# Nanobody variants against EPS8L2

The target is human epidermal growth factor receptor kinase substrate 8-like protein 2 (EPS8L2). Its binding site combines strands, helices and loops, with both nonpolar and acidic side chains.

Target sequence: MHETSQYHVQHLATFIMDKSEAITSVDDAIRKLVQLSSKEKIWTQEMLLQVNDQSLRLLDIESQEELEDFPLPTVQRSQTVLNQLRYPSVLLLVCQDSEQSKPDVHFFHCDEVEAELVHEDIESALADCRLGKKMRPQTLKGHQEKIRQRQSILPPP

Starting binder, a 123-residue nanobody: EVQLVESGGGLVQPGGSLRLSCAASGFTFKNYIMSWVRQAPGKGLEWVATISGSGGSTDYVDSVQGRFTISRDNAKKSLYLQMNSLRAEDTAVYYCAREKFRYFQSYKYFDKRGQGTLVTVSS

Predicted starting complex, target first:
């Protein structure tokens, strides 16, 4: 049974893994992040990363509003990026749900709990999910509300 | 209960100035990248300006660079757009928009916006 864990993190950047943006691999995304960091173009945003038995969630610190939900089956990769950036402890996540034609890669600075520990917690949740998924298949959590517009604006609240 | 409420729009002559305001509530305002986007009559949405959570970094679409200034007051949970040297092509409904988290692509993702405030630049 996986206990719910919650980490204070700083979101650094998200990239769509898209050939038209010259990002076709995790390594491309890391190089892009390093380039942006060297030009001082990283704008950090503090948030909570929650790890539970069904998903990884990004939450607003004050209101606990869910900013994003990544069902564990949609998490393709969790990886640490250490000492390659001005940020010493970075976690990356590659996520793609069934509505996305391309994965997203998300980068977080883990300044309170080291990225390796957050990564291990995520890997444990993914492993437990795979066991539960064999026994009890999950339907897509949420619905088409997770479809991101590729334009400058979202629907009104 | 995230709310964004724009104000300050109106009718102004070319070359004039307006200051738009956006009052925010229901979230940790200081942590969010905020933007102004606009929609001209019969056209799609256009990103105008973006400001970091701290207010220390800004970015603008080329057509407004040097004329518009985005700012924020985190203590008042307020976002502003100072628009100077206004032109007819600046006529649009202006929206205050919250960026859920930053995508570094040729387009941006916004998860919340207000109802907008109309700016008309006309002789």
């Amino acid at each position: 049974m996986h206990e719910t864990s919650q980490y204070h993190v700083q979101h650094l950047a998200t990239f769509i893994m898209d050939k038209s943006e010259a990002i076709t691999s995790v390594d491309d995304a890391i190089r892009k992040l390093v380039q942006l960091s060297s030009k001082e173009k990283i704008w950090t945003q503090e948030m909570l990363l929650q790890v539970n038995d069904q998903s990884l969630r990004l939450l607003d610190i004050e209101s606990q509003e869910e900013l994003e939900d990544f069902p564990l089956p949609t998490v393709q990769r969790s990886q640490t990026v250490l000492n390659q950036l001005r940020y010493p402890s970075v976690l990356l996540l590659v996520c793609q749900d069934s509505e996305q034609s391309k994965p997203d890669v998300h980068f977080f600075h883990c300044d309170e709990v080291e990225a390796e520990l957050v990564h291990e917690d995520i890997e444990s949740a993914l492993a437990d999910c795979r066991l539960g998924k064999k026994m009890r298949p999950q339907t897509l959590k949420g619905h088409q509300e997770k479809i991101r517009q590729r334009q400058s604006i979202l629907p009104p609240p | 209960e995230v709310q964004l409420v724009e104000s300050g729009g109106g009718l102004v002559q070319p070359g004039g100035s307006l200051r738009l305001s956006c009052a925010a509530s229901g979230f940790t305002f200081k942590n969010y990248i905020m933007s102004w986007v606009r929609q001209a009559p019969g056209k799609g949405l256009e990103w105008v300006a973006t400001i970091s959570g701290s207010g220390g970094s800004t970015d603008y679409v080329d057509s407004v660079q040097g004329r518009f200034t985005i700012s924020r007051d985190n203590a008042k949970k307020s976002l502003y757009l100072q628009m100077n040297s206004l032109r007819a092509e600046d006529t649009a409904v202006y929206y205050c928009a919250r960026e859920k988290f930053r995508y570094f692509q040729s387009y941006k993702y916004f998860d919340k916006r207000g109802q907008g405030t109309l700016v008309t630049v006309s002789s």

All structures here are predicted, and the binding outcomes are computed from them rather than measured. Numbering is sequential along each chain, not by an antibody scheme, and every edit is in the binder.

## CDR3 along the target's strand

Problem: Binder F104 rests against target A13, F15 and L36 and shares a backbone hydrogen bond with T14. What does F104->H do to the strength of the complex?

Solution: Nothing notable is predicted, so the start remains the running best. H104 keeps only the L36 contact. New contacts elsewhere, including binder W47 against target I153 and L154, may compensate.

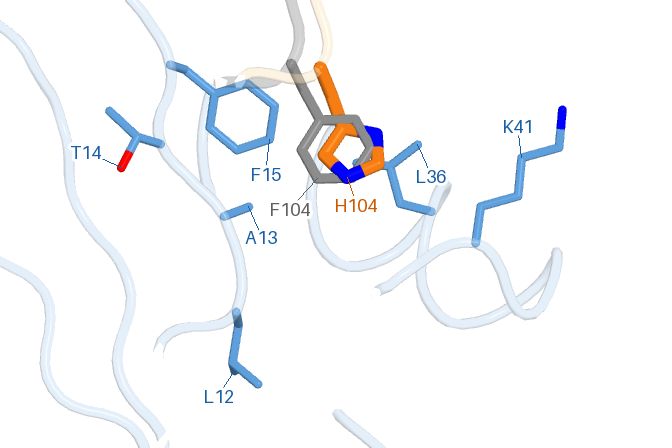
F104->H near target A13, F15 and L36, with the old side chain gray, the new one orange and target residues blue. Throughout, dashed lines are the polar contacts of just the one model drawn; a bond that most other predictions lack is treated as absent in the text.

Problem: Binder R102 pairs its backbone with target T14 and lies against W43. How does R102->F alter the interaction?

Solution: The modelled interaction is essentially unaltered, and the edit is dropped. Phenylalanine keeps both contacts, suggesting that the positive charge matters little here.

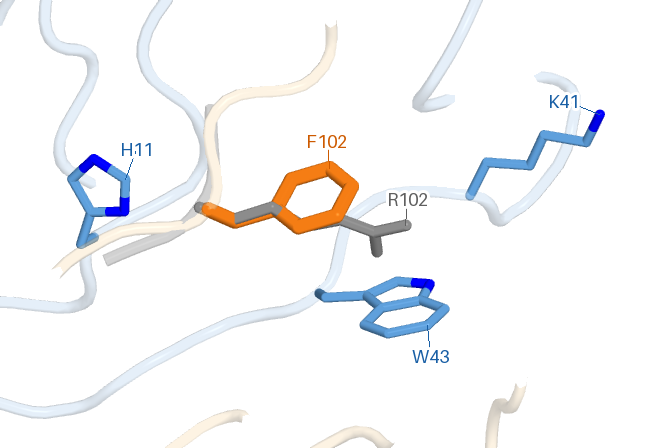
R102->F beside target H11, K41 and W43.

Problem: True or false: F104->W, enlarging the ring that meets target A13, F15 and L36, would cost some binding.

Solution: True, predicted binding is lost, so F104 stays. Tryptophan trades target A13 for K41, while neighbouring binder Q105 loses its contacts with target I16 and E21. The bulkier ring may displace the loop.

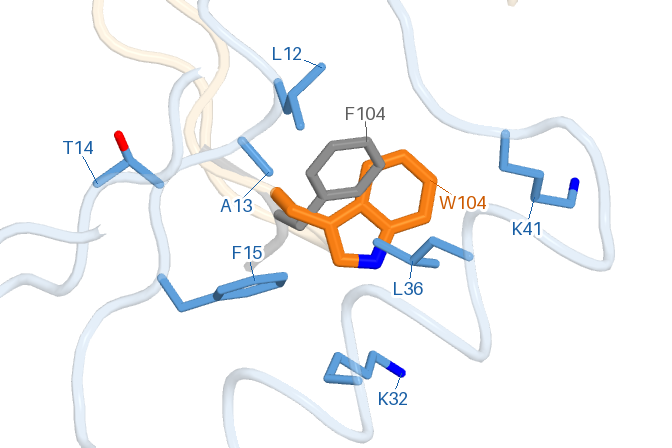
F104->W among target A13, F15, L36 and K41.

Problem: F104->Y adds a hydroxyl to that same ring. Is this variant a stronger binder than the running best?

Solution: Yes, it is predicted to be stronger and becomes the running best. Tyrosine keeps phenylalanine's contacts and adds a hydrogen bond to the backbone of target W43, which probably anchors the ring with little extra bulk.

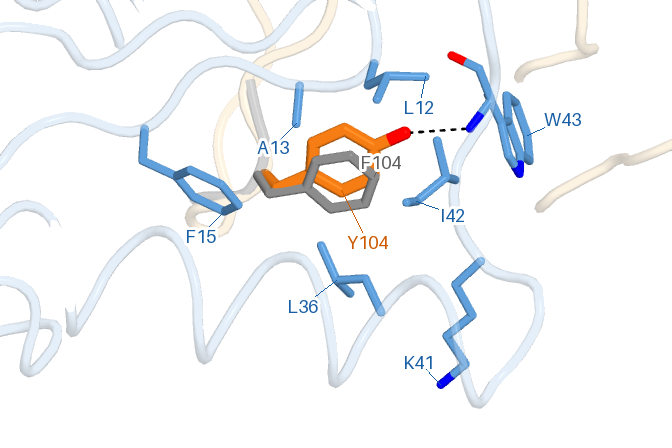
F104->Y among target F15, L36, K41 and W43.

## CDR1 against target W43

Problem: Binder I33 touches target W43. I only have budget for variants that improve binding. Does I33->L qualify?

Solution: It doesn't; computed binding goes down, so I33 stays. Leucine still touches W43, but binder T28 loses hydrogen bonds to target D60 and E62. The different branching may nudge CDR1 into a poorer arrangement.

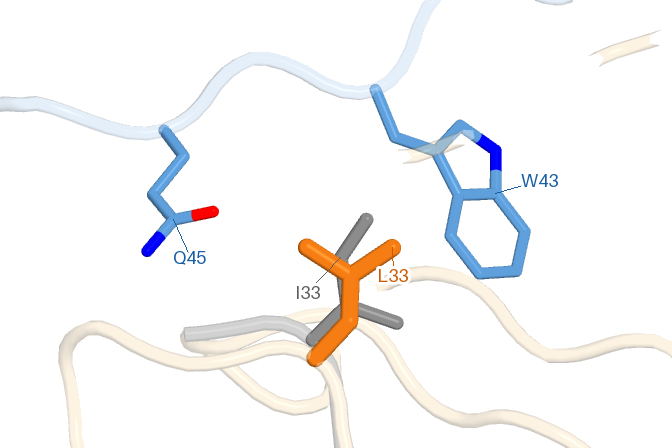
I33->L beside target W43 and Q45.

Problem: What does I33->A, shortening the same side chain against target W43, do to the strength of the complex?

Solution: It strengthens the modelled complex and is carried forward. Alanine still meets W43, and the unchanged contacts don't explain the gain. A small side chain may simply fit more easily.

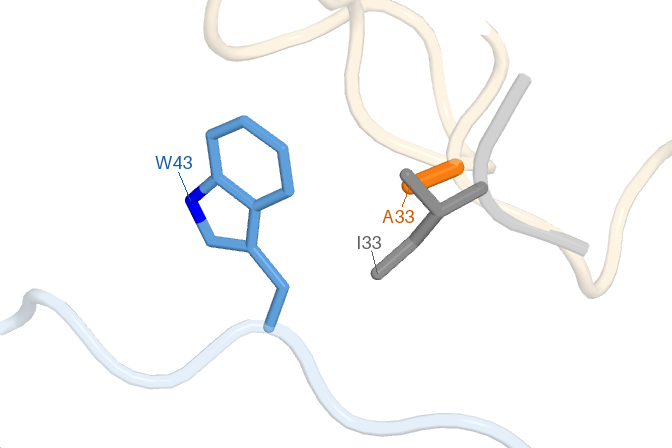
I33->A against target W43.

## CDR3 and CDR1 at the acidic patch

Problem: Binder K100 forms a salt bridge with target E68, touches L67 and bonds to Q45 through its backbone. Binder Y104 lies against target A13, F15 and L36 and bonds to T14 and W43. How does K100->S + Y104->L alter the interaction?

Solution: The predicted interaction is greatly diminished, and the pair is discarded. No reliable binding arrangement emerges, and the loss cannot be assigned to either edit alone.

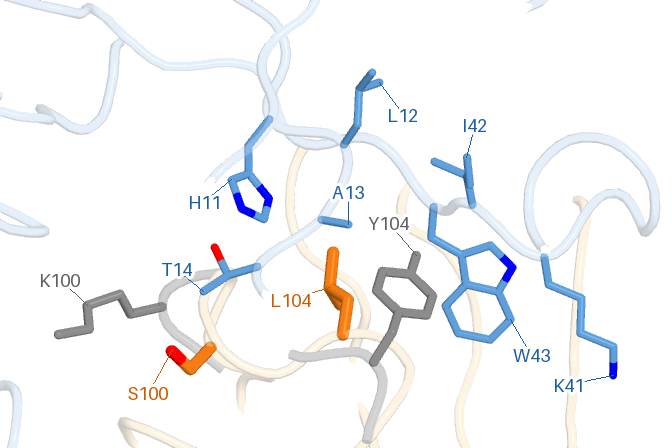
K100->S + Y104->L with target A13, T14, K41 and W43.

Problem: Binder T28 hydrogen-bonds to target D60 and E62, while binder I51 only grazes target W43. True or false: T28->H + I51->L would cost some binding.

Solution: Probably true in the prediction, so neither is kept. H28 touches target I61 and E62 but bonds to D60 and E62 only through its backbone, while L51 remains marginal. Losing threonine's side-chain hydrogen bonds may matter, though this step doesn't separate the edits.

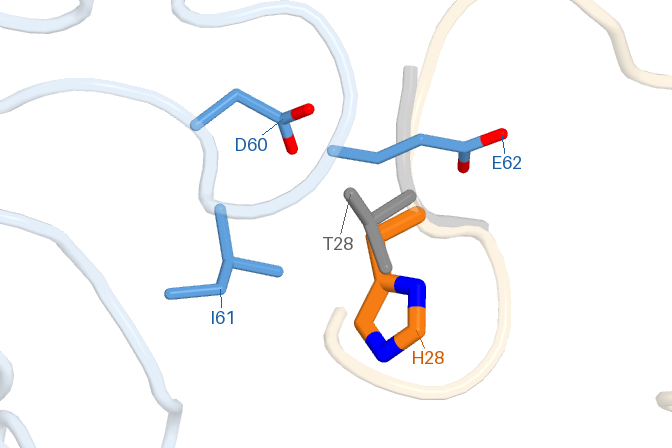
T28->H beside target D60, I61 and E62.

Problem: Binder R98 and K100 form salt bridges with target E65 and E68, respectively. Is R98->V + K100->I a stronger binder than the running best?

Solution: No, it is predicted to be far weaker and is dropped. Its placement is too uncertain to read contacts from. Removing two positive charges facing an acidic patch is a plausible cause, but each edit's share is unknown.

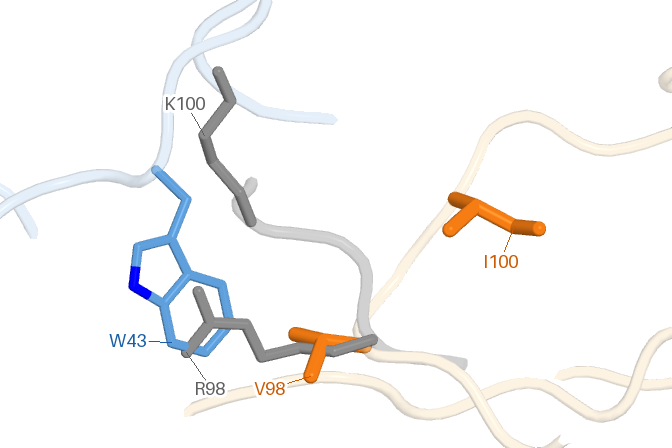
R98->V + K100->I with target W43, the old binder overlaid on the new pose.

## CDR2 and CDR3 around target W43 and I16

Problem: Binder S52 sits against target W43. If I can only afford variants that improve binding, does S52->R qualify?

Solution: It doesn't; expected binding falls sharply, and S52 stays. The binder finds no convincing position, perhaps because a long, charged side chain cannot fit beside the tryptophan.

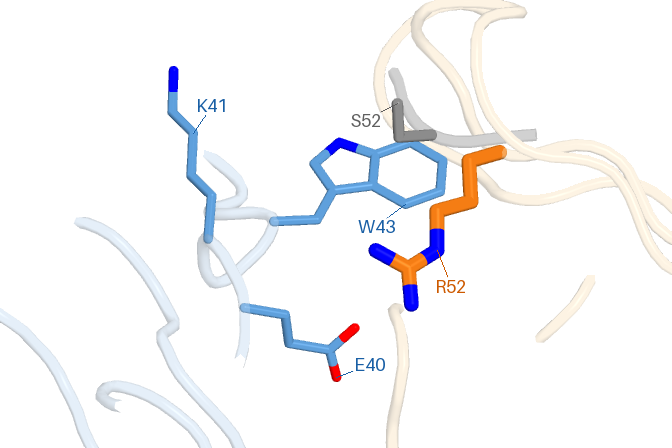
S52->R near target E40, K41 and W43.

Problem: Binder K100 contacts target Q45, L67 and E68, while binder Q105 touches target F15, I16 and E21 and bonds to I16's backbone. What does K100->P + Q105->G do to the strength of the complex?

Solution: It strengthens the predicted complex, and both edits join the running best. P100 keeps only the backbone bond to Q45, G105 scarcely reaches E21, and binder S106 gains a backbone bond to target E21. The edited residues lose contacts, so rigid proline and flexible glycine may instead favor a better loop shape. Neither can be credited alone.

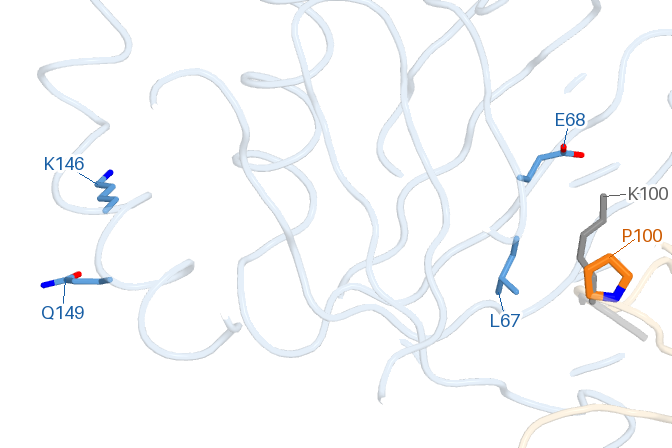
K100->P with target L67, E68, K146 and Q149.

Problem: Binder Y107 leans on target I16. How does Y107->L alter the interaction?

Solution: The computed interaction is about the same, so Y107 remains. Leucine also reaches I16, suggesting that nonpolar contact suffices without an aromatic ring.

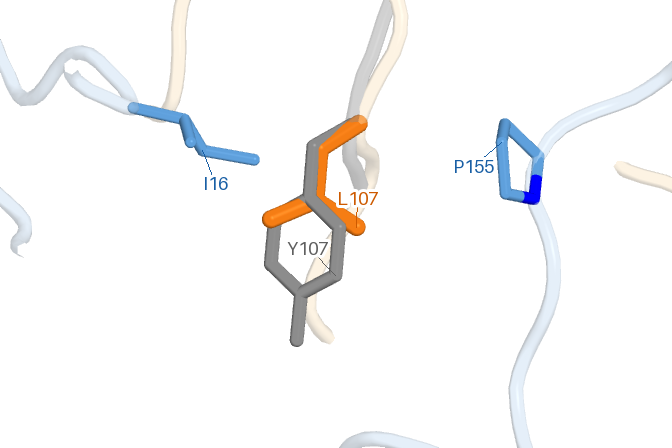
Y107->L near target I16 and P155, the old binder overlaid on the new pose.

Problem: Binder S52 and R102 both touch target W43, and R102 pairs its backbone with target T14. True or false: S52->M + R102->M would cost some binding.

Solution: True, modelled binding is lost, and the pair is set aside. The methionines keep those contacts, but the binder shifts, its A33 leaving target W43 and its T28 leaving target E62. Crowding at position 52 would fit the earlier S52->R and R102->F results, though neither methionine is tested alone.

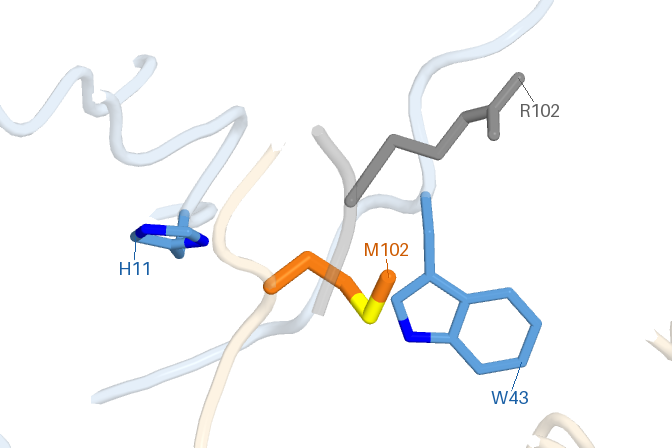
R102->M beside target H11 and W43.

## CDR1 beside target L67

Problem: Binder Y32 hydrogen-bonds to target D60 and rests on L67. Is Y32->Q a stronger binder than the running best?

Solution: No, it is predicted to be far weaker, so Y32 stays. No dependable pose results. Glutamine can form hydrogen bonds, but probably cannot replace the ring's reach and broad surface.

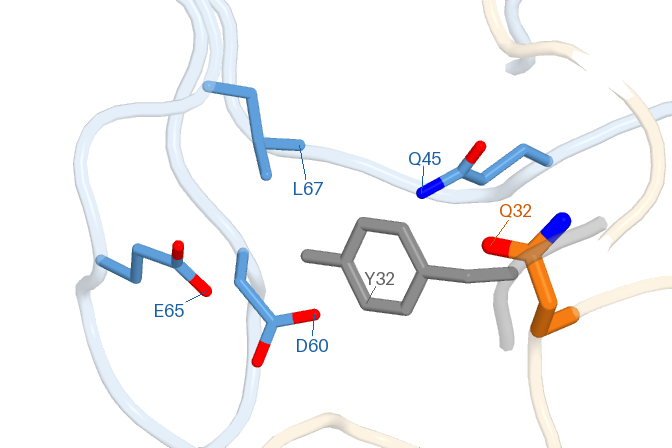
Y32->Q among target Q45, D60, E65 and L67.

## The whole interface

The overall best carries I33->A + K100->P + F104->Y + Q105->G. It has a confidently modelled interface and is predicted to bind far better than the start.

Final sequence: EVQLVESGGGLVQPGGSLRLSCAASGFTFKNYAMSWVRQAPGKGLEWVATISGSGGSTDYVDSVQGRFTISRDNAKKSLYLQMNSLRAEDTAVYYCAREPFRYYGSYKYFDKRGQGTLVTVSS

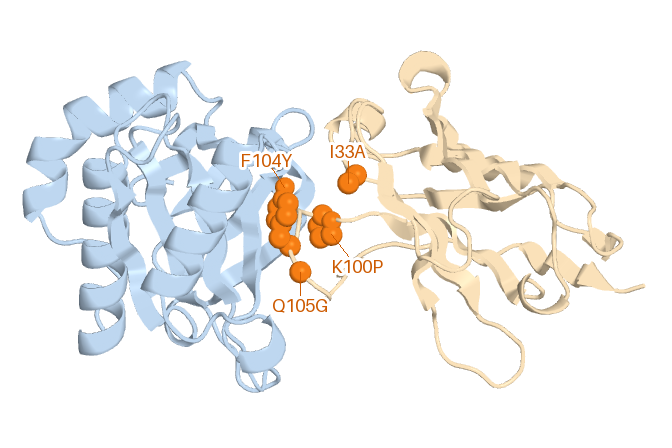
The final complex, with the target pale blue, the binder pale orange and side chains that differ from the start as orange spheres.

The predictions favor a CDR3 that pairs its backbone with target T14 at binder positions 102 and 104, with aromatic F101 and Y103 spread across the target's strands. Tyrosine does best at 104, combining nonpolar contact with hydrogen bonding. Around target W43 they favor small binder residues, A33 and S52. At the acidic patch they favor binder Y32 and probably R98, which pairs with target E65. Binder P100 and G105 are favored together, while 102 tolerates phenylalanine and 107 leucine.

They argue against tryptophan at binder position 104, leucine at 33, long side chains at 52, glutamine at 32, and the pairs K100->S + Y104->L and R98->V + K100->I.